User: The target is the methyltransferase YdaC from Bacillaceae: MLGKFVGKVMATENKTLNEWTIEQLKVRQGDHILEVGYGPGYSMEYLVNHYQNIQIDGIDISKAMKDEATRRLKTQVEKGQVRLVISDISEADLRRNSYQRVLAVNTYTLWQDKQASLENIYRALQPGGKIAITMQPRQEDARLHKTKQFGRQIRTNMRMSGFRQIKIRYKEISPAQVVCVTATKPK

The starting minibinder is: MKMTFEELVKEAKEEMEDEAKEGDLLPLIQYFFDMVLFMKYGRLGEFSEEDIEKFAEIFIDFVKEKLG

The predicted pose of the binder on its target:
Amino acid sequence: MLGKFVGKVMATENKTLNEWTIEQLKVRQGDHILEVGYGPGYSMEYLVNHYQNIQIDGIDISKAMKDEATRRLKTQVEKGQVRLVISDISEADLRRNSYQRVLAVNTYTLWQDKQASLENIYRALQPGGKIAITMQPRQEDARLHKTKQFGRQIRTNMRMSGFRQIKIRYKEISPAQVVCVTATKPK
Amino acid sequence: MKMTFEELVKEAKEEMEDEAKEGDLLPLIQYFFDMVLFMKYGRLGEFSEEDIEKFAEIFIDFVKEKLG
């Protein structure tokens, strides 16, 4: 768990990352959406405020994050629009061909088994469904170099799992360049 | 539905163009090896050794054109 100061900084910049990721994912009205690593629920809050008739499932390993996201999205959780689960994405029991969109923001490096995680996501996506993975590396390292390495690694792993139409995009968001990789499950 | 070799080449050419923008050879070499691994072991990658050899020729030609 991040310290309170680091958590505050990450929460603020996660809003910008979340909005950009959702834009790249091209979410539509009525989509069934999975967020992997939903954290305090900022992406879900943005989604419910900007899109009609969406359903959102969230997976995070942290009980503290589930508690915080539940408070943030109390109404949506109570009415069944948002469903929050504590689980590891590599082992989560996801219904096949269920989601139109999947997103993950700043959680990819925490996945213990990236191949198993992407394979599980692939099975859970509908044919033609889309995934977006966004990463901002820590600022002190060779951050531009590391951001591009993340983009290439994510693309390779997505391709290995069967995804197509893989696109890598970058954005300059303080303190470091951010990468978003999008891809499509074949129809 | 299996990815055809033609589809793979089309996607690879677009990605190689992106990798070549900075003029560095190393990212292109890394890209080549990643694609060979995909062709051998990827979920949709049931490509023959002949296909892999053809891809290598396409990659070499691309490098010559862009960085030669």

All structures and changes in binding here are computed predictions, unconfirmed by measurement.

The first trial makes the binder substitutions P27->S and F38->E. P27 rests against target R152, and F38 against target R159 and M160. What happens?

Model: The variant ranks lower than the start, with no reliable bound arrangement. Glutamate could pair with arginine, but probably cannot replace a ring covering methionine and arginine's hydrocarbon stem. Either substitution may contribute.

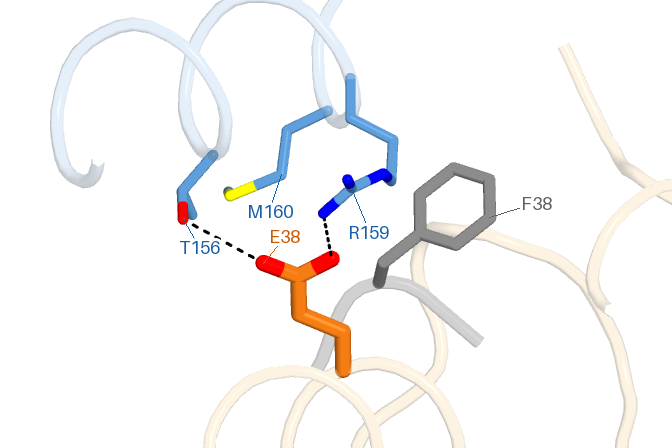
Binder F38->E is shown with the old side chain gray, the new one orange, and target T156, R159 and M160 blue. These views use one predicted model apiece and draw its polar contacts as dashes; the text follows the consensus of the predictions, so the two can differ.

User: What about M3->F with F38->V? Binder M3, in a loop, touches target R164, while F38 meets target R159 and M160 from helix 2.

Model: This ranks far lower, and its placement is uncertain. Valine is hydrophobic but short and less suited to helices, which may matter alongside the added bulk at position 3.

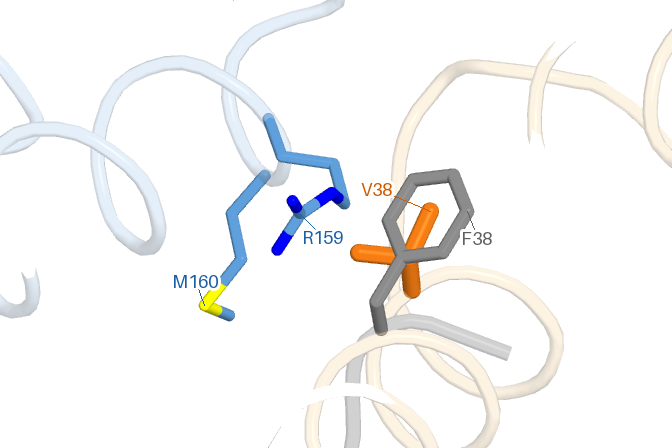
Binder F38->V appears beside target R159 and M160.

User: Next come E19->N and L44->R. E19, in helix 1, forms salt bridges with target R152 and R155; loop residue L44 touches target G162.

Model: The pair ranks lower, without a dependable pose. Removing an acid and adding a base plausibly suits this arginine-rich surface poorly.

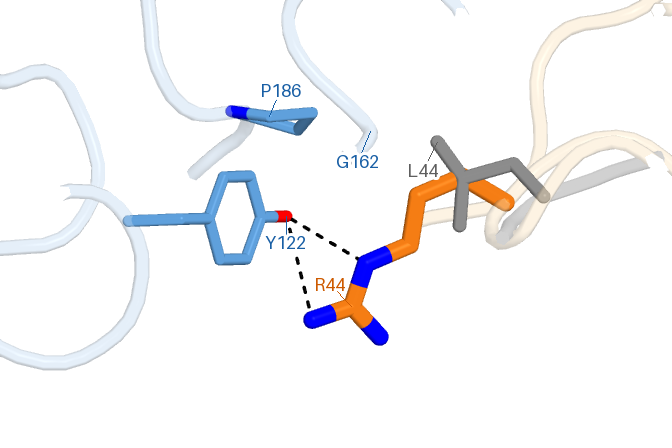
Binder L44->R is drawn with target Y122, G162 and P186.

User: And D34->Q with F38->D? D34 hydrogen-bonds to target T156, a helical turn from where F38 covers target R159 and M160.

Model: They rank far lower. No clear complex emerges, but disturbing a hydrogen bond and nearby nonpolar packing together could unseat helix 2.

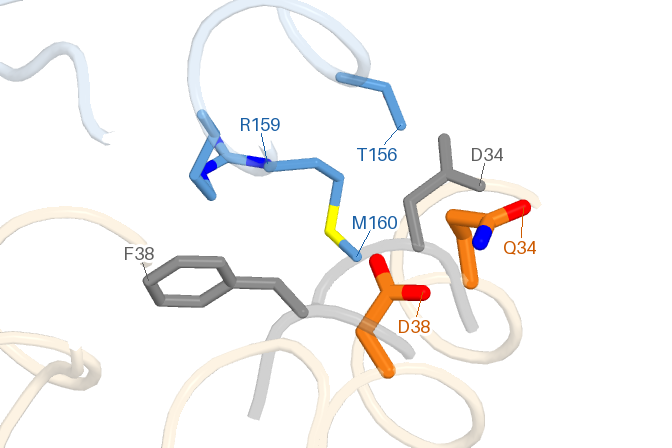
Binder F38->D and D34->Q appear with target T156, R159 and M160.

User: How do the loop substitutions G42->Y and R43->M fare? G42 grazes target M160. R43 pairs with target E119, lies against target Y122, S161 and G162, and hydrogen-bonds to that serine's backbone.

Model: The design ranks far lower and cannot be placed reliably. Methionine cannot make arginine's polar interactions, and the loop may need glycine's flexibility.

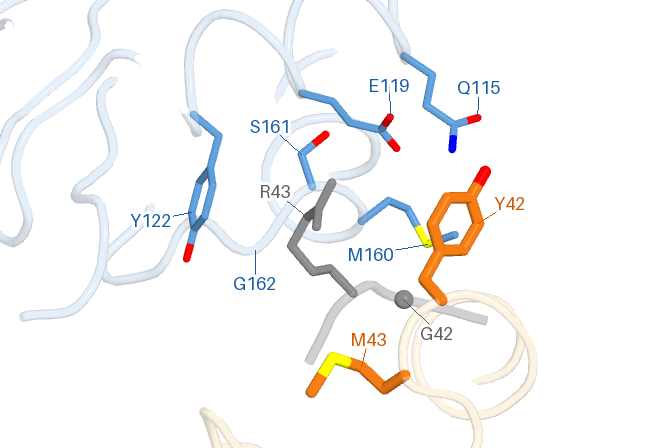
Binder R43->M and G42->Y are overlaid on the earlier pose, with target Q115, E119, Y122, M160, S161 and G162.

User: What of M1->F with R43->K? M1 has no steady target contact. R43 bridges to target E119 and touches target Y122, S161 and G162, close to the target's positive R123.

Model: This ranks higher and becomes the incumbent, the design that subsequent substitutions build on. F1 lies against target R164 and P186, while K43 keeps only the salt bridge. Added packing or less repulsion from target R123 could explain the gain.

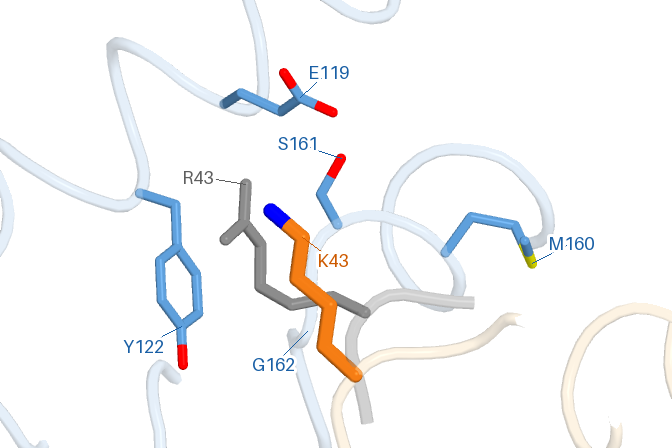
Binder R43->K is shown among target E119, Y122, M160, S161 and G162.

User: Now P27->I and L37->D, both in helix 2. P27 contacts target R152, and L37 brushes target M160.

Model: The result ranks far lower than the incumbent, with no trustworthy pose. Aspartate may weaken the helix or put charge in a nonpolar spot, though this trial cannot separate the substitutions.

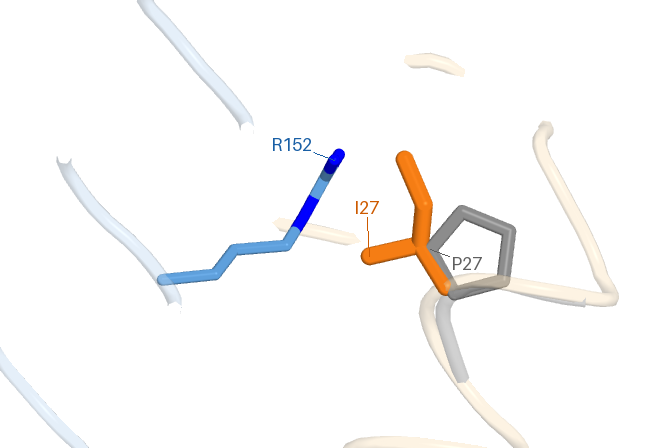
Binder P27->I is overlaid on the earlier pose beside target R152.

User: Suppose P27->I comes with L44->E. P27 touches target R152, and L44 now touches target G162 and R164.

Model: That ranks higher, and both are carried forward. I27 keeps the contact with target R152, while E44 has no steady partner. K43 gains a backbone-to-backbone hydrogen bond with target M160, and F1 moves from target R164 and P186 to K187. Extra negative charge may suit this basic surface. The result also points to L37->D as the likelier problem in the previous trial.

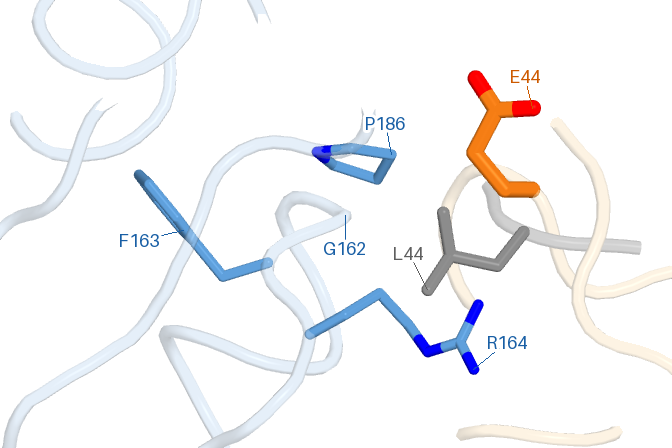
Binder L44->E appears with target G162, F163, R164 and P186.

User: What about D18->E in helix 1 and F32->Y in helix 2? Neither old residue consistently touches the target.

Model: Together they rank higher and join the incumbent. Neither new residue makes steady contact, and F1 loses target K187, so contacts do not explain the gain. Glutamate's greater preference for helices might contribute.

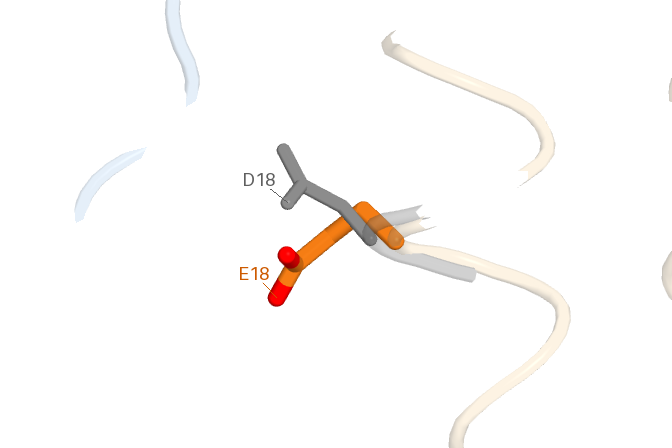
Binder D18->E is shown with no target residue near enough to draw.

User: And F47->Q alone? This loop phenylalanine has no persistent target contact.

Model: It ranks higher and is kept. Q47 has no steady partner either, so any benefit is probably indirect, perhaps through the loop's shape or solvation.

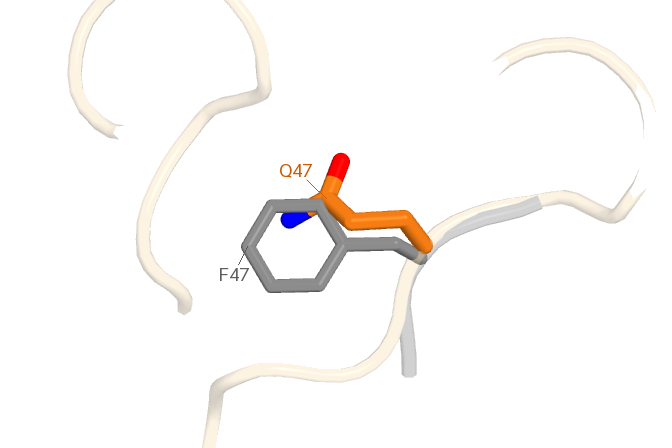
Binder F47->Q appears without any target residue in drawing range.

User: Next are M3->Q and G42->Y. M3 leans on target R164, and G42 lightly touches target M160.

Model: This variant ranks far lower, its placement unresolved. Both trials containing G42->Y fall sharply, suggesting that the loop accommodates tyrosine poorly, although neither isolates it.

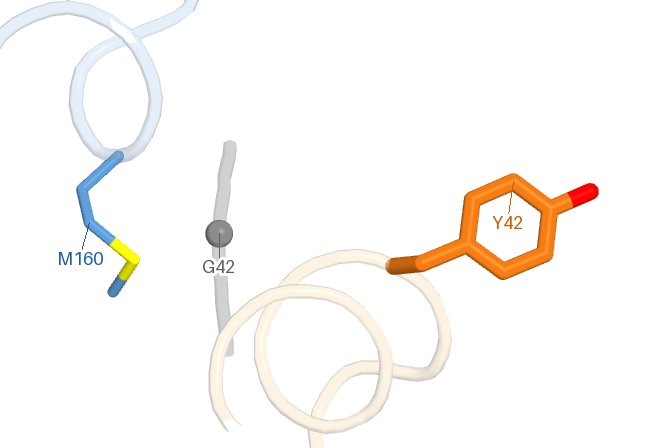
Binder G42->Y is overlaid on the earlier pose near target M160.

User: How about L37->F with E44->Q? L37 skims target M160, and E44 now has a backbone hydrogen bond with target R164.

Model: The pair ranks lower. F37 settles against target M160, but Q44 only grazes target Y122, and binder E11 switches its salt bridge from target R159 to R164. The added packing may not offset the lost charge and hydrogen bond.

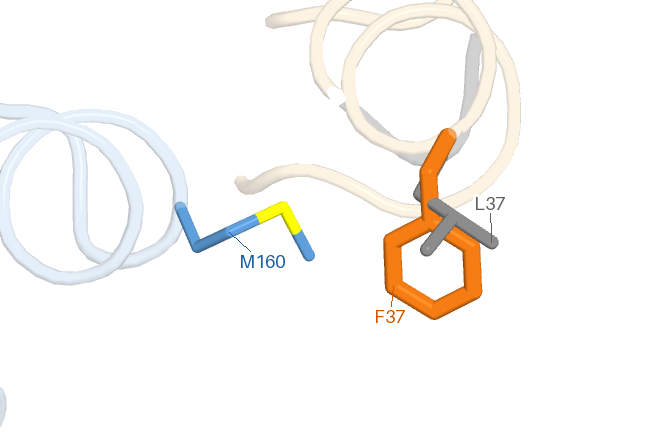
Binder L37->F is drawn beside target M160.

User: What follows from M3->I and E22->L? M3 contacts target R164; E22, in helix 1, lies against target K148 and forms a salt bridge with it.

Model: The design ranks far lower, with no convincing bound arrangement. Leucine cannot keep that salt bridge, and branched isoleucine may fit less well than flexible methionine.

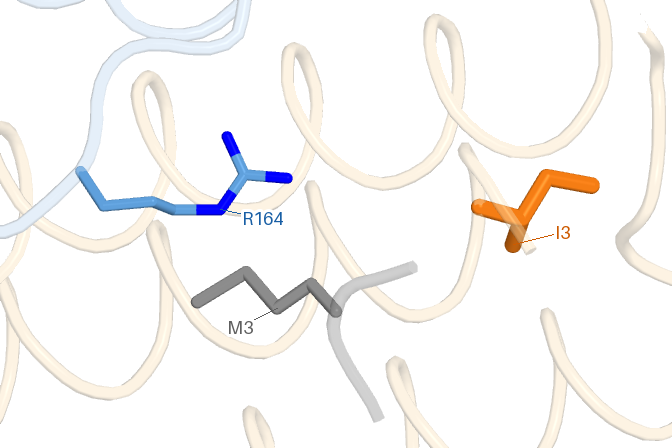
Binder M3->I is overlaid on the earlier pose beside target R164.

User: Consider E15->Q with F38->D. E15, in helix 1, touches target R155 and pairs with target R159; F38 covers target R159 and M160.

Model: These rank far lower and leave the pose uncertain. Target R159 plausibly loses both a charged partner and its nonpolar cover.

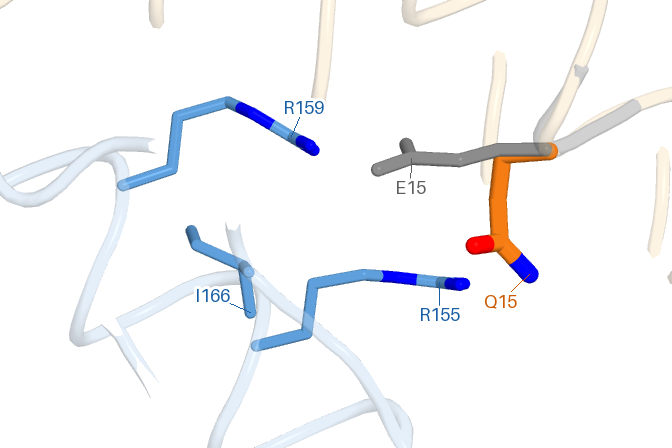
Binder E15->Q is overlaid on the earlier pose with target R155, R159 and I166.

User: And F38->L with E44->D? F38 sits against target R159 and M160, and E44 has its backbone hydrogen bond with target R164.

Model: The combination ranks far lower. L38 and D44 retain those contacts, but binder E11 loses its salt bridge to target R159. Side-chain shape and reach may therefore matter beyond chemical class, though neither substitution is tested alone.

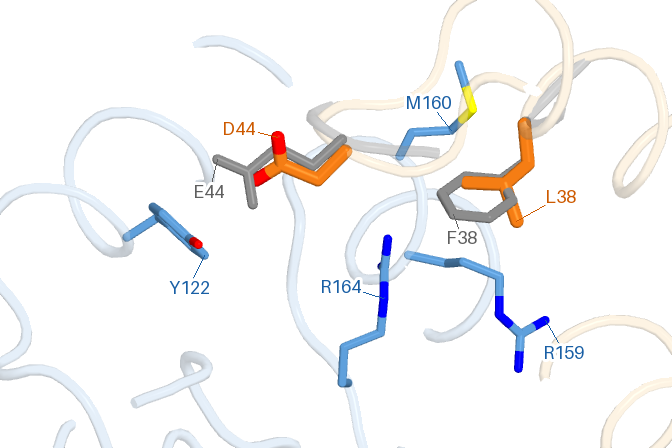
Binder F38->L and E44->D appear with target Y122, R159, M160 and R164.

User: What about E15->D with Y31->E? E15 bridges to target R159, and both E15 and helix 2's Y31 lie against target R155.

Model: They rank far lower, without a reliable pose. Aspartate may be too short for the salt bridge, and glutamate lacks tyrosine's broad face for packing against arginine.

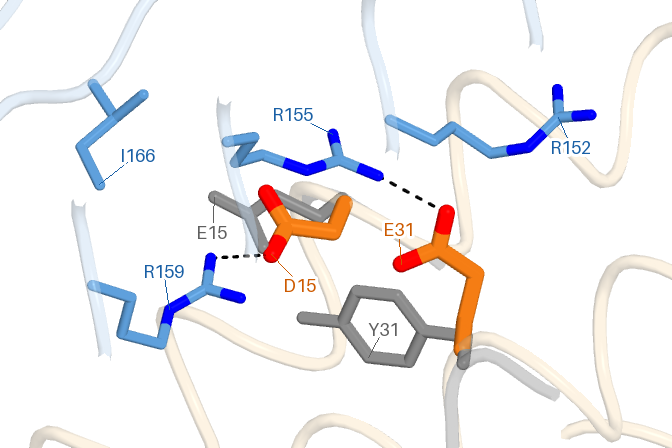
Binder E15->D and Y31->E are shown with target R152, R155, R159 and I166.

User: Which design is best overall, and what does this target want?

Model: The best is the incumbent established by F47->Q: FKMTFEELVKEAKEEMEEEAKEGDLLILIQYYFDMVLFMKYGKEGEQSEEDIEKFAEIFIDFVKEKLG

It carries M1->F, D18->E, P27->I, F32->Y, R43->K, L44->E and F47->Q. It ranks far higher than the start, with a confidently predicted interface.

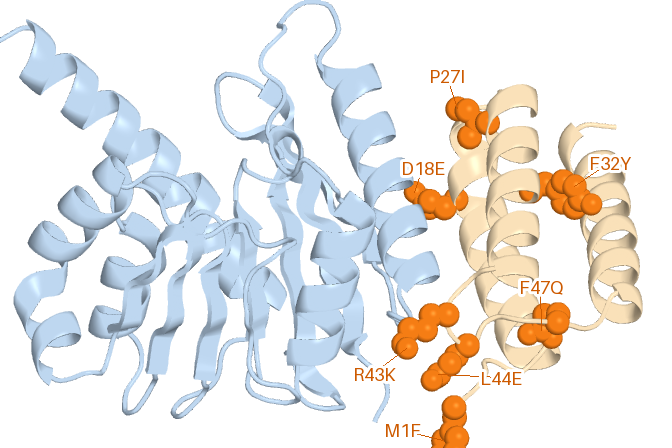
The whole final complex shows the target pale blue and the binder pale orange, with side chains that differ from the start as orange spheres.

The predictions favor an acidic helix 1 facing the target's basic residues. Binder E11 and E15 pair with target R159, E19 with target R152 and R155, and E22 with target K148.

On helix 2 they favor hydrophobic and aromatic side chains along those same arginines: I27 on target R152, Y31 on target R155, and M35 and F38 on target R159. F38 also covers target M160, and D34 hydrogen-bonds to target T156.

In the binder's loops, they favor methionine at 3 against target R164, glutamate at 44 with a backbone hydrogen bond to that arginine, and lysine at 43. In the final model this lysine rests against target Y122, S161 and G162 and bonds backbone to backbone with target M160.

The predictions argue against neutralizing helix 1's contacting acids, replacing binder M3, Y31 or F38, or placing aspartate at 37 or tyrosine at 42. Each caution rests on paired substitutions. The most repeated concerns F38, since every variant lacking its ring ranks lower, even with another hydrophobic residue in its place.